Shaping a minibinder to the strands of NirD

A binding site built largely from β-strands poses a double chemical problem. Its backbone offers hydrogen bonds only to a partner in the right geometry, while its side chains mix nonpolar groups that are best buried with charged groups that resist leaving water. The target here, the nitrite reductase small subunit NirD from Bacillaceae, presents such a site to an 89-residue minibinder. All structures and binding effects described here are computed, not measured.

Target sequence: MFKTITRIPVAHYSNLKERKGFSIKIDQIEIALFKLSNGKIFAIENRSPIPKGGVLSKGIINGEYLYCPVYDLKISLADGKVQEPESGKVRTFKVEIKENIVFIVL

Starting binder: QKELEKLLKAKKEFQNYIMAIAAYLFRKLQQGQQQQQQQLTELERIILEIAKAWLKDPAAGEKLFKQSGITIEDMKAFAEKNGISVEEN

Predicted complex (target, then binder):
Amino acid sequence: MFKTITRIPVAHYSNLKERKGFSIKIDQIEIALFKLSNGKIFAIENRSPIPKGGVLSKGIINGEYLYCPVYDLKISLADGKVQEPESGKVRTFKVEIKENIVFIVL
Amino acid sequence: QKELEKLLKAKKEFQNYIMAIAAYLFRKLQQGQQQQQQQLTELERIILEIAKAWLKDPAAGEKLFKQSGITIEDMKAFAEKNGISVEEN
């Protein structure tokens, strides 16, 4: 209570499964987390960059890319950019991990 | 075997809700600090203390939850009222 809150805890690191999306909605923001095979975690807003783009947290991970094959979307998890032939960008969040807790900087 | 499945389901359910509610409450506190407007209700303060304990040590958090008199149905109602959800794929 007395410290300024600069990051929000959203998961235990050990509970996240590799290549599985995990979503959490807080306030008016829904966030999708992805744990890669090398243990790195990316966080993006769970909102499709196109009107009929589906649910990003249910996409398929390969490398640092998220694939939504029903909608032919390929999204870079590192910077949120939608790859050609589509266009657009998805909001990304800075992730910090400390003592088995995954934080999002908001 | 059915008893084990029931226990594991209940534990997973608590973990999902407490994590989601913790994120919500920390965000609410963060926004309140920036806007100097919001304070937590008594229920929210109690849940936050359970969440803090759970984040640091899941077993301690589970023990505090069981001692609190708060039910999983109370947590589900809180989550629903406040638009809180979590989903694994």

At the start, the binder's first helix lies across the target's Ile5 to Ala11, its second helix reaches target His12 and Ile101, and its C-terminal strand and tail pair with the backbone of target Gly21, Ser23 and Lys25. Each mutant is compared with the parent, meaning the best design so far, and every change refers to the binder. Because changes come in groups, the reasons offered are inferences.

With K12I+M19L+Y24D, computed binding goes down sharply. No reliable pose emerges, so new contacts cannot be read. All of these changes lie in the first helix, where Lys12 sits near the like-charged target Lys17, Met19 rests on target Val10 and Ala11, and Tyr24 grazes target Ile26. An aspartate beside that isoleucine and the neighboring Asp27 could be costly.

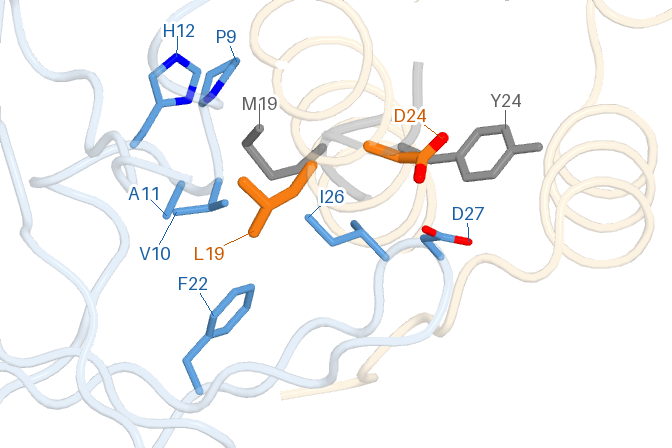
M19L and Y24D are overlaid on the parent's pose near target Pro9 to His12, Phe22, Ile26 and Asp27, with old side chains gray, new ones orange and target residues blue. Each close-up shows one of several predicted models, with close polar atoms joined by dashes; only those that persist from model to model count as bonds in the text.

M19L+F26I+R27L gives higher predicted affinity. Leu19 keeps the methionine's contacts and adds target Pro9 and His12. The binder's Ile26 covers target Ile8 and Pro9 as phenylalanine did, and Leu27 replaces arginine against target Ile8 and Leu106, plausibly sparing a charge from a nonpolar patch. The helix loses its hold on target Ile5, but its Asn16 now reaches target Phe22. This mutant becomes the parent.

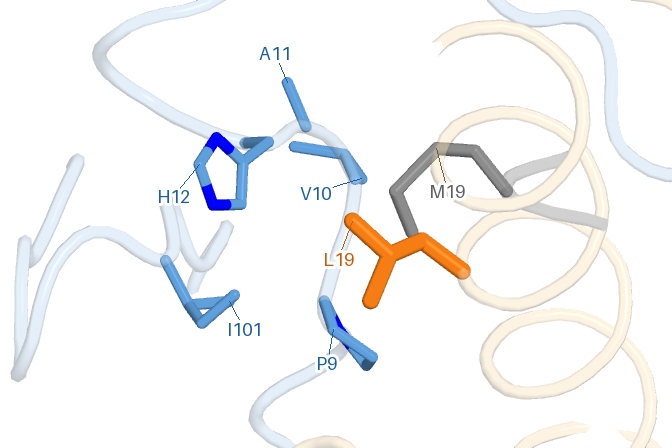
M19L is shown with target Pro9 to His12 and Ile101.

Predicted affinity is much lower for N16L+Y24F+L55K. Leu16 and Phe24 keep their predecessors' partners, target Phe22 and Ile26. In the second helix, however, Lys55 touches target Pro9 but gives up Ile101, both of which leucine covered. A charged side chain probably suits this nonpolar pair poorly.

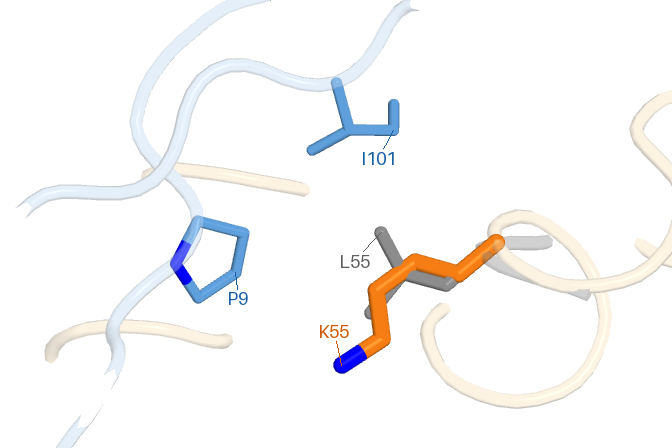
L55K is shown beside target Pro9 and Ile101.

I26T+G83P+E87D also sends computed binding far down. The smaller, polar Thr26 keeps target Ile8 but loses Pro9. In the loop before the binder's strand, Pro83 loses the backbone hydrogen bond that glycine made with target Asp27; proline has no amide hydrogen and restricts the chain's shape. Asp87 preserves the backbone pairing with target Ser23.

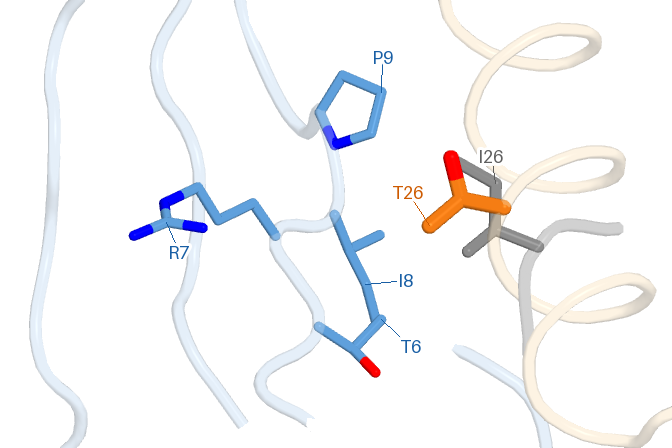
I26T appears with target Thr6 to Pro9.

For K12H+Q15M+I26L+V86A, predicted affinity is far lower, and the complex cannot be placed with confidence. In the parent, Lys12 touches target Asn15, Gln15 hydrogen-bonds to it, Ile26 covers target Ile8 and Pro9, and Val86 meets target Phe22. Methionine cannot replace the amide's bond and alanine offers less surface, but the cause remains unresolved.

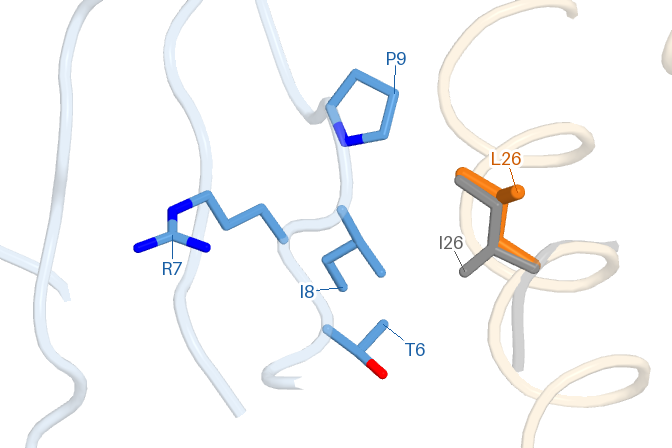
I26L is drawn near target Thr6 to Pro9.

Computed binding goes down with L19M+Y24F+I26Q+V86I. Met19 and Phe24 retain the old contacts, and Ile86 adds target Ile24. Gln26, though, only skims target Arg7 to Pro9, where isoleucine sat firmly, and the second helix loses some packing on target His12 and Ile101. As with threonine, a polar group at position 26 seems a poor match.

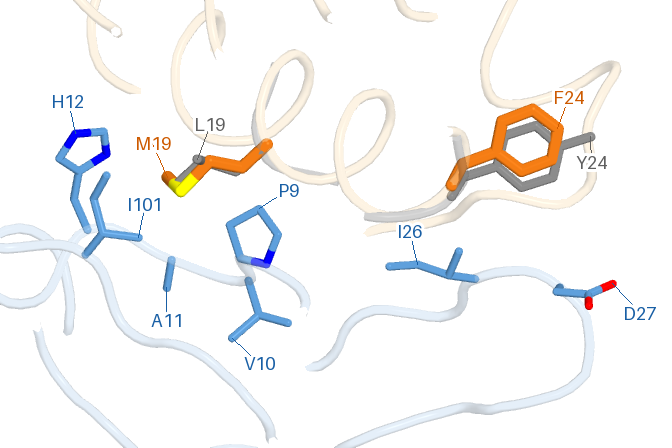
L19M and Y24F are shown with target Pro9 to His12, Ile26, Asp27 and Ile101.

A23L+I26V+N82M brings a large drop in predicted affinity and leaves no dependable pose. The parent's Ala23 and Ile26 both lie against target Ile8 and Pro9, while Asn82, in the fourth helix, merely brushes target Asp27. Leucine may be too bulky for the space alanine occupies, and valine may underfill the space beside it.

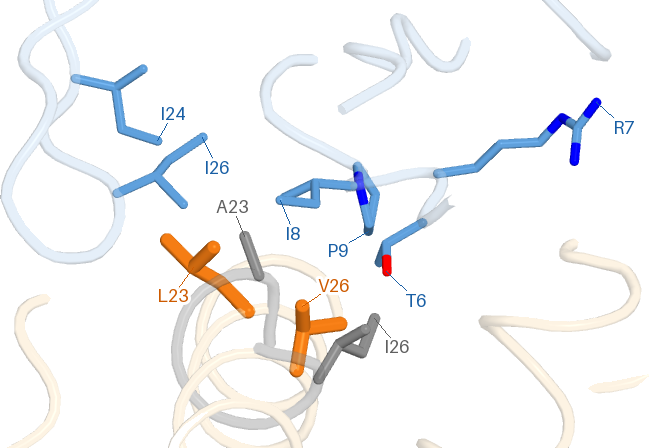
A23L and I26V are drawn with target Thr6 to Pro9, Ile24 and Ile26.

The mutant Q15H+A23S+Y24N+Q30R has much lower predicted affinity, again with an uncertain pose. It alters the first helix along much of its length, including Gln15 and Gln30, which hydrogen-bond to target Asn15 and Thr6. Trading Tyr24 for asparagine also removes a ring from target Ile26, although no single change can be blamed.

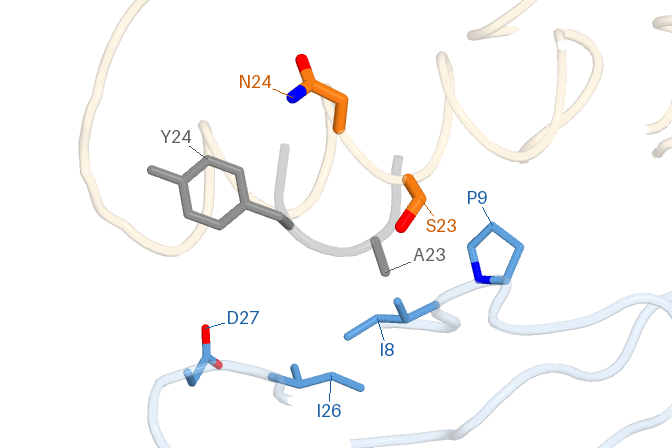
A23S and Y24N appear near target Ile8, Pro9, Ile26 and Asp27.

L19M+W54A+V86I+E88M lowers computed binding. Met19 adds target Ile101, and Ile86 and Met88 both stay on target Phe22. Ala54 in the second helix, however, no longer reaches target His12 or Ile101, which tryptophan covered. That loss may contribute, along with hydrogen bonds lost from binder Gly83 to target Asp27 and from binder Asn89 to target Ser57.

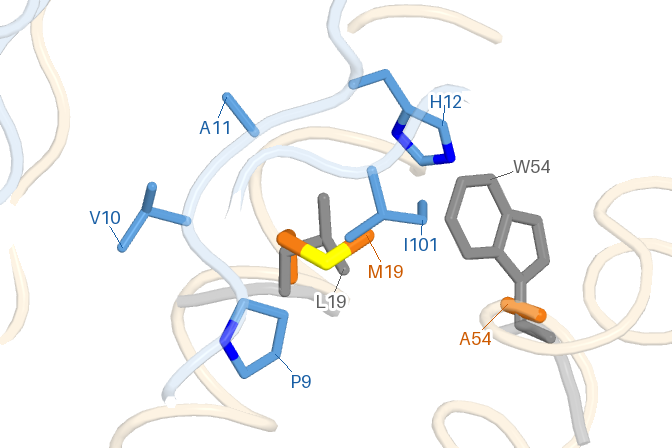
L19M and W54A are shown with target Pro9 to His12 and Ile101.

With N16S+L19I+E87V, predicted affinity is far lower. Ser16 falls short of target Phe22, which asparagine touched. Ile19 keeps leucine's partners, and Val87 keeps the backbone bond to target Ser23. Nearby, binder Gln15 slips off target His12 and binder Ile26 off target Ile8, suggesting a shifted helix, though the contacts only partly explain so large a drop.

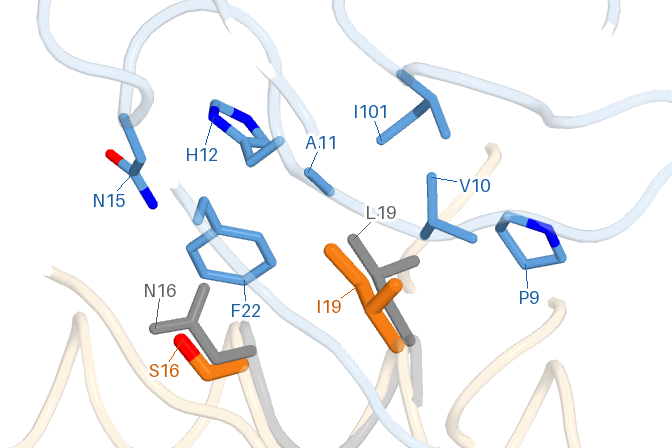
L19I and N16S appear with target Pro9 to His12, Asn15, Phe22 and Ile101.

Computed binding falls steeply for L27Q+V86Q+E88I+N89S, and no trustworthy pose is found. Glutamines replace nonpolar residues that met target Ile8, Leu106 and Phe22, and position 88, also on Phe22, loses its polar tip. The terminal Asn89, which hydrogen-bonds to target Gly21 and Ser57, is shortened. Helix and strand may both be loosened.

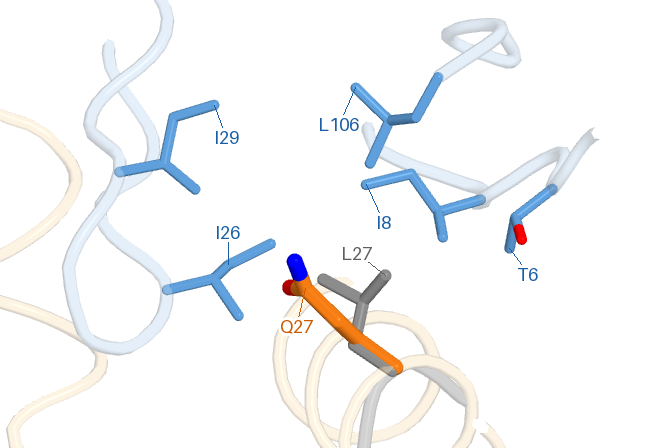
L27Q is overlaid on the parent's pose near target Thr6, Ile8, Ile26, Ile29 and Leu106.

Q30R+W54H+D57G+E88Q makes computed binding go up. Arg30 keeps the hydrogen bond to target Thr6 and extends to Thr4, lying against it and bonding to its backbone. His54 gives up target Ile101 but now hydrogen-bonds to His12. Gln88 stays on target Phe22 while adding contact with Lys17 and a bond to the Gly21 backbone. Loop position 57 makes no lasting contact before or after. The added polar pairings probably help, and this mutant is the new parent. Q30R also appeared in a mutant with much lower predicted affinity, so the accompanying changes matter.

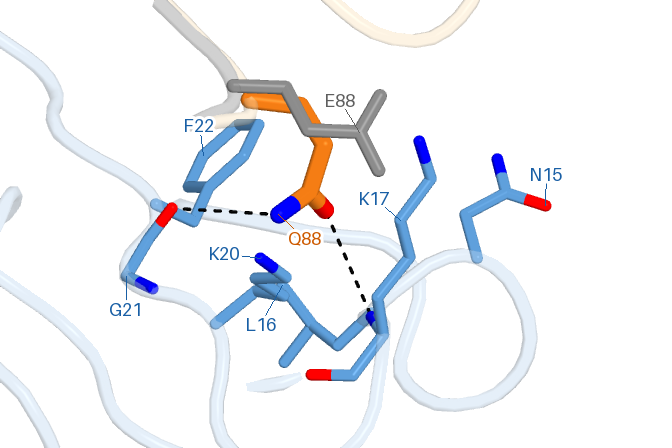
E88Q is shown with target Asn15 to Lys17 and Lys20 to Phe22.

Predicted affinity is lower with L27Y+N82F+I84M+E87D. Tyr27 spreads beyond leucine's partners onto target Ile26, Asp27 and Ile29, yet binder residues 23 and 26 lose target Ile8, and Leu19 loses target Val10. The large ring may lever the helix away. Phe82 finds no steady partner, Met84 only grazes the target, and Asp87 retains the salt bridge to target Lys58.

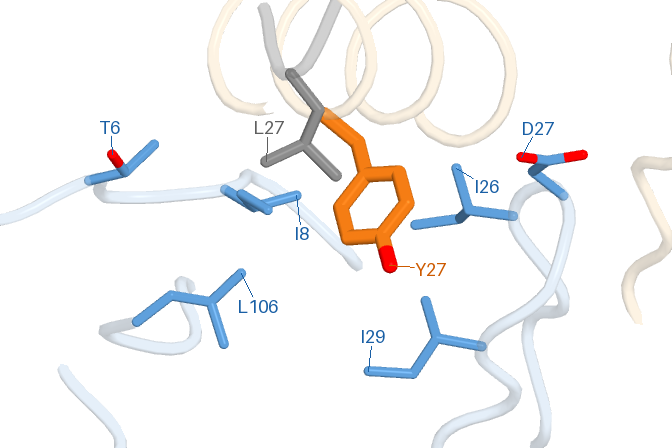
L27Y is drawn with target Thr6, Ile8, Ile26, Asp27, Ile29 and Leu106.

K12I+A23S+P58I yields higher predicted affinity. Ile12 settles against target Asn15, which lysine hardly touched in the parent. Ser23 stays on target Ile8, and its small hydroxyl can donate a hydrogen bond, here to the Pro9 backbone. In the third helix, Ile58 reaches target His12, where proline made no stable contact. All are carried into the new parent. K12I and A23S each appeared earlier in mutants that fared far worse, both of which also replaced Tyr24 with a small polar residue.

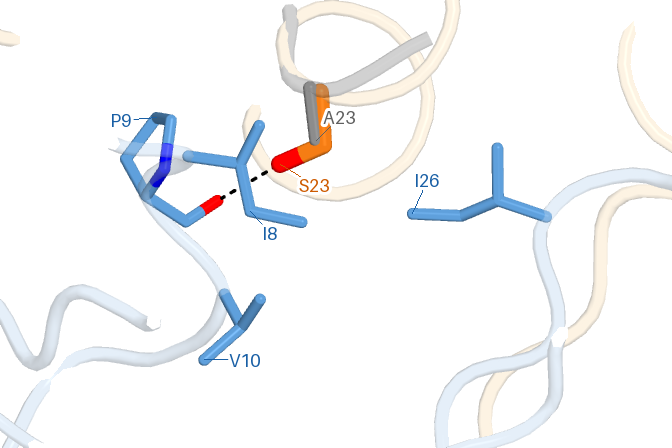
A23S appears with target Ile8 to Val10 and Ile26.

L55V+N82F+E87Q takes computed binding down. The shorter Val55 scarcely reaches target Pro9 and Ile101, supporting the idea that this spot needs leucine's length as well as its nonpolar character. Phe82 again finds no partner, and Gln87 keeps the backbone bond to target Ser23. Binder Leu27 also loses target Leu106.

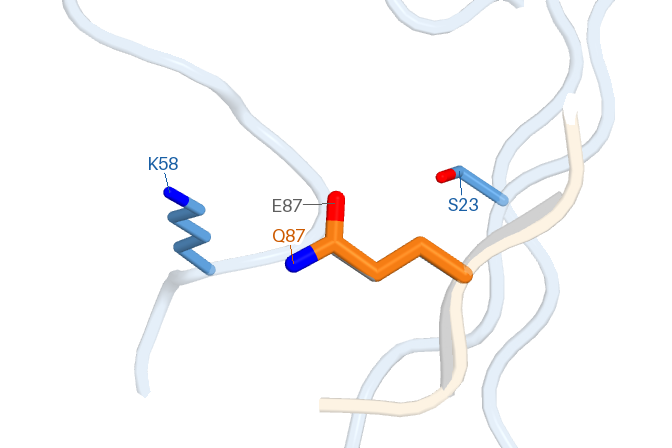
E87Q is shown beside target Ser23 and Lys58.

For S23A+L27A+G83E+Q88G, predicted affinity is much lower. Ala23 still packs but cannot bond to target Pro9, and Ala27 leaves target Ile8 and Leu106. Glu83 exchanges a backbone bond with target Asp27 for a likely repulsion between acids. Gly88 forfeits glutamine's bonds to the backbone of target Lys17 and Gly21 and most of its packing.

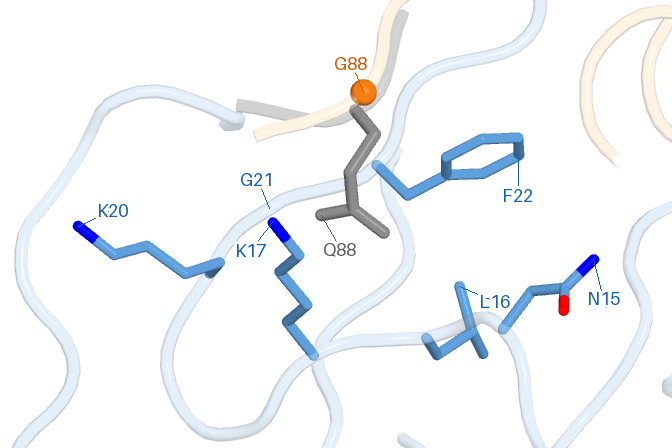
Q88G is drawn with target Asn15 to Lys17 and Lys20 to Phe22.

Computed binding drops heavily with Q15S+L19V+N82Y+Q88N. Ser15 loses the hydrogen bond to target Asn15, Val19 loses target Ala11 and His12, and Asn88 keeps only target Phe22. Each resembles its predecessor chemically but is shorter, so reach appears to matter. Tyr82 makes no persistent contact.

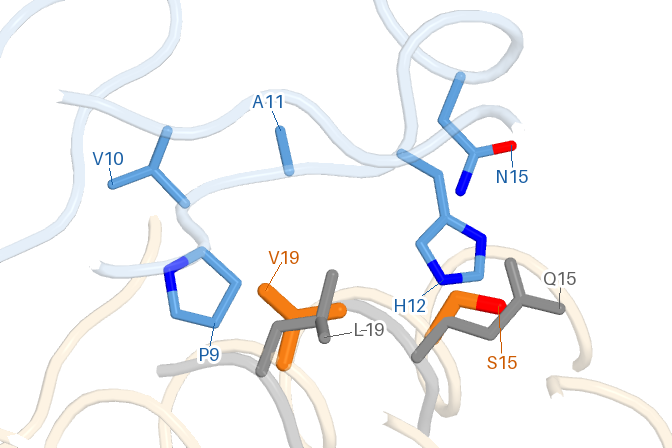
L19V and Q15S appear with target Pro9 to His12 and Asn15.

S23A+R30Q+E87D+Q88E has lower predicted affinity. Ala23 drops the bond to target Pro9, Gln30 holds target Thr6 but not Thr4, and Asp87 keeps its backbone pairing. Glu88 gains a salt bridge with target Lys17 but loses the backbone bonds, since a carboxylate cannot donate as an amide does. The new charge pair does not appear to offset the combined losses.

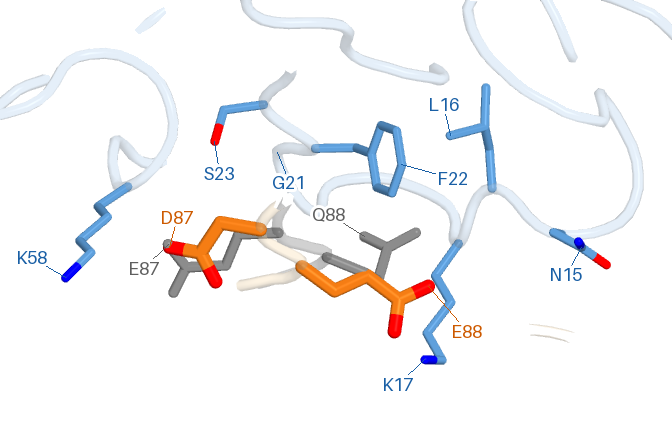
Q88E and E87D are shown with target Asn15 to Lys17, Gly21 to Ser23 and Lys58.

With R30M+G83V+I84L+Q88F, computed binding goes down a long way. Met30 loses target Thr4 and the bond to Thr6, Val83 loses the backbone bond to target Asp27, and Phe88 keeps target Phe22 without glutamine's hydrogen bonds. Leu84 gains target Ile26, but nonpolar surface seems a poor substitute for these polar links.

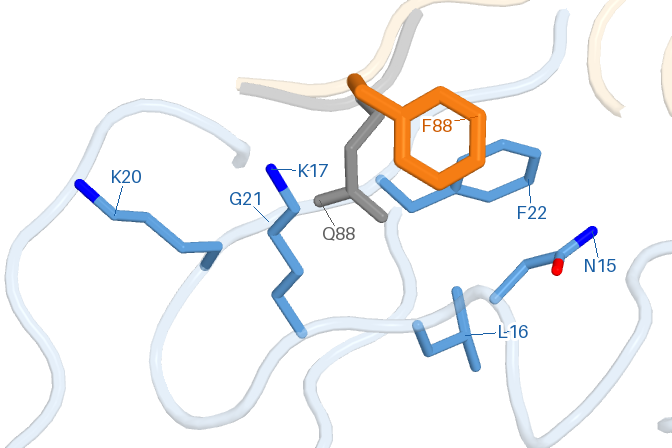
Q88F is drawn with target Asn15 to Lys17 and Lys20 to Phe22.

The best design overall combines M19L+F26I+R27L, Q30R+W54H+D57G+E88Q and K12I+A23S+P58I. Its predicted affinity is far higher than that of the starting binder, and its interface is modelled with confidence.

Final binder: QKELEKLLKAKIEFQNYILAIASYLILKLRQGQQQQQQQLTELERIILEIAKAHLKGIAAGEKLFKQSGITIEDMKAFAEKNGISVEQN

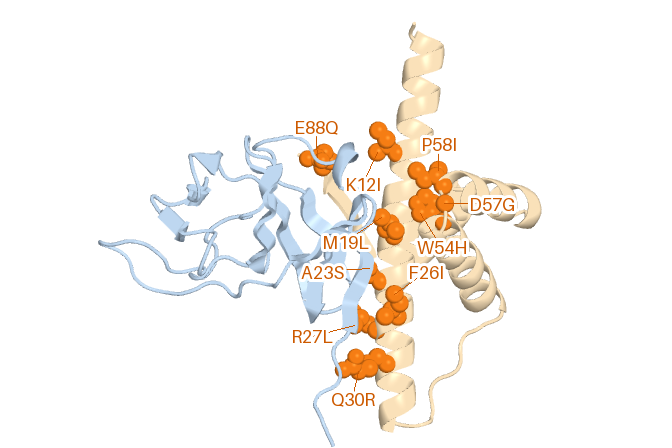
The whole final complex is shown with the target pale blue, the binder pale orange and side chains that differ from the start as orange spheres.

For this target, the predictions favor a closely fitted nonpolar center ringed by hydrogen bonds, although no change was tested alone. The binder's Leu19, Ile26, Leu27 and Leu55 cover target Ile8 to His12, Ile101 and Leu106, with a small Ser23 bonding to the target backbone among them and Tyr24 resting on target Ile26. Around them, the favored binder residues are Ile12 and Gln15 at target Asn15, Asn16 at target Phe22, His54 and Ile58 at target His12, and a long, polar Arg30 at target Thr4 and Thr6.

Along the binder's strand, the models favor backbone pairing through Gly83, Ser85, Glu87 and Asn89, a nonpolar Val86, and an amide at position 88 long enough to reach the backbone of target Lys17 and Gly21. They argue against charges or polar groups replacing the central leucines and isoleucine, shortened side chains there, extra bulk at positions 23 and 27, small polar residues at 24, replacement of Gly83, and nonpolar residues in place of the hydrogen bond donors at the rim.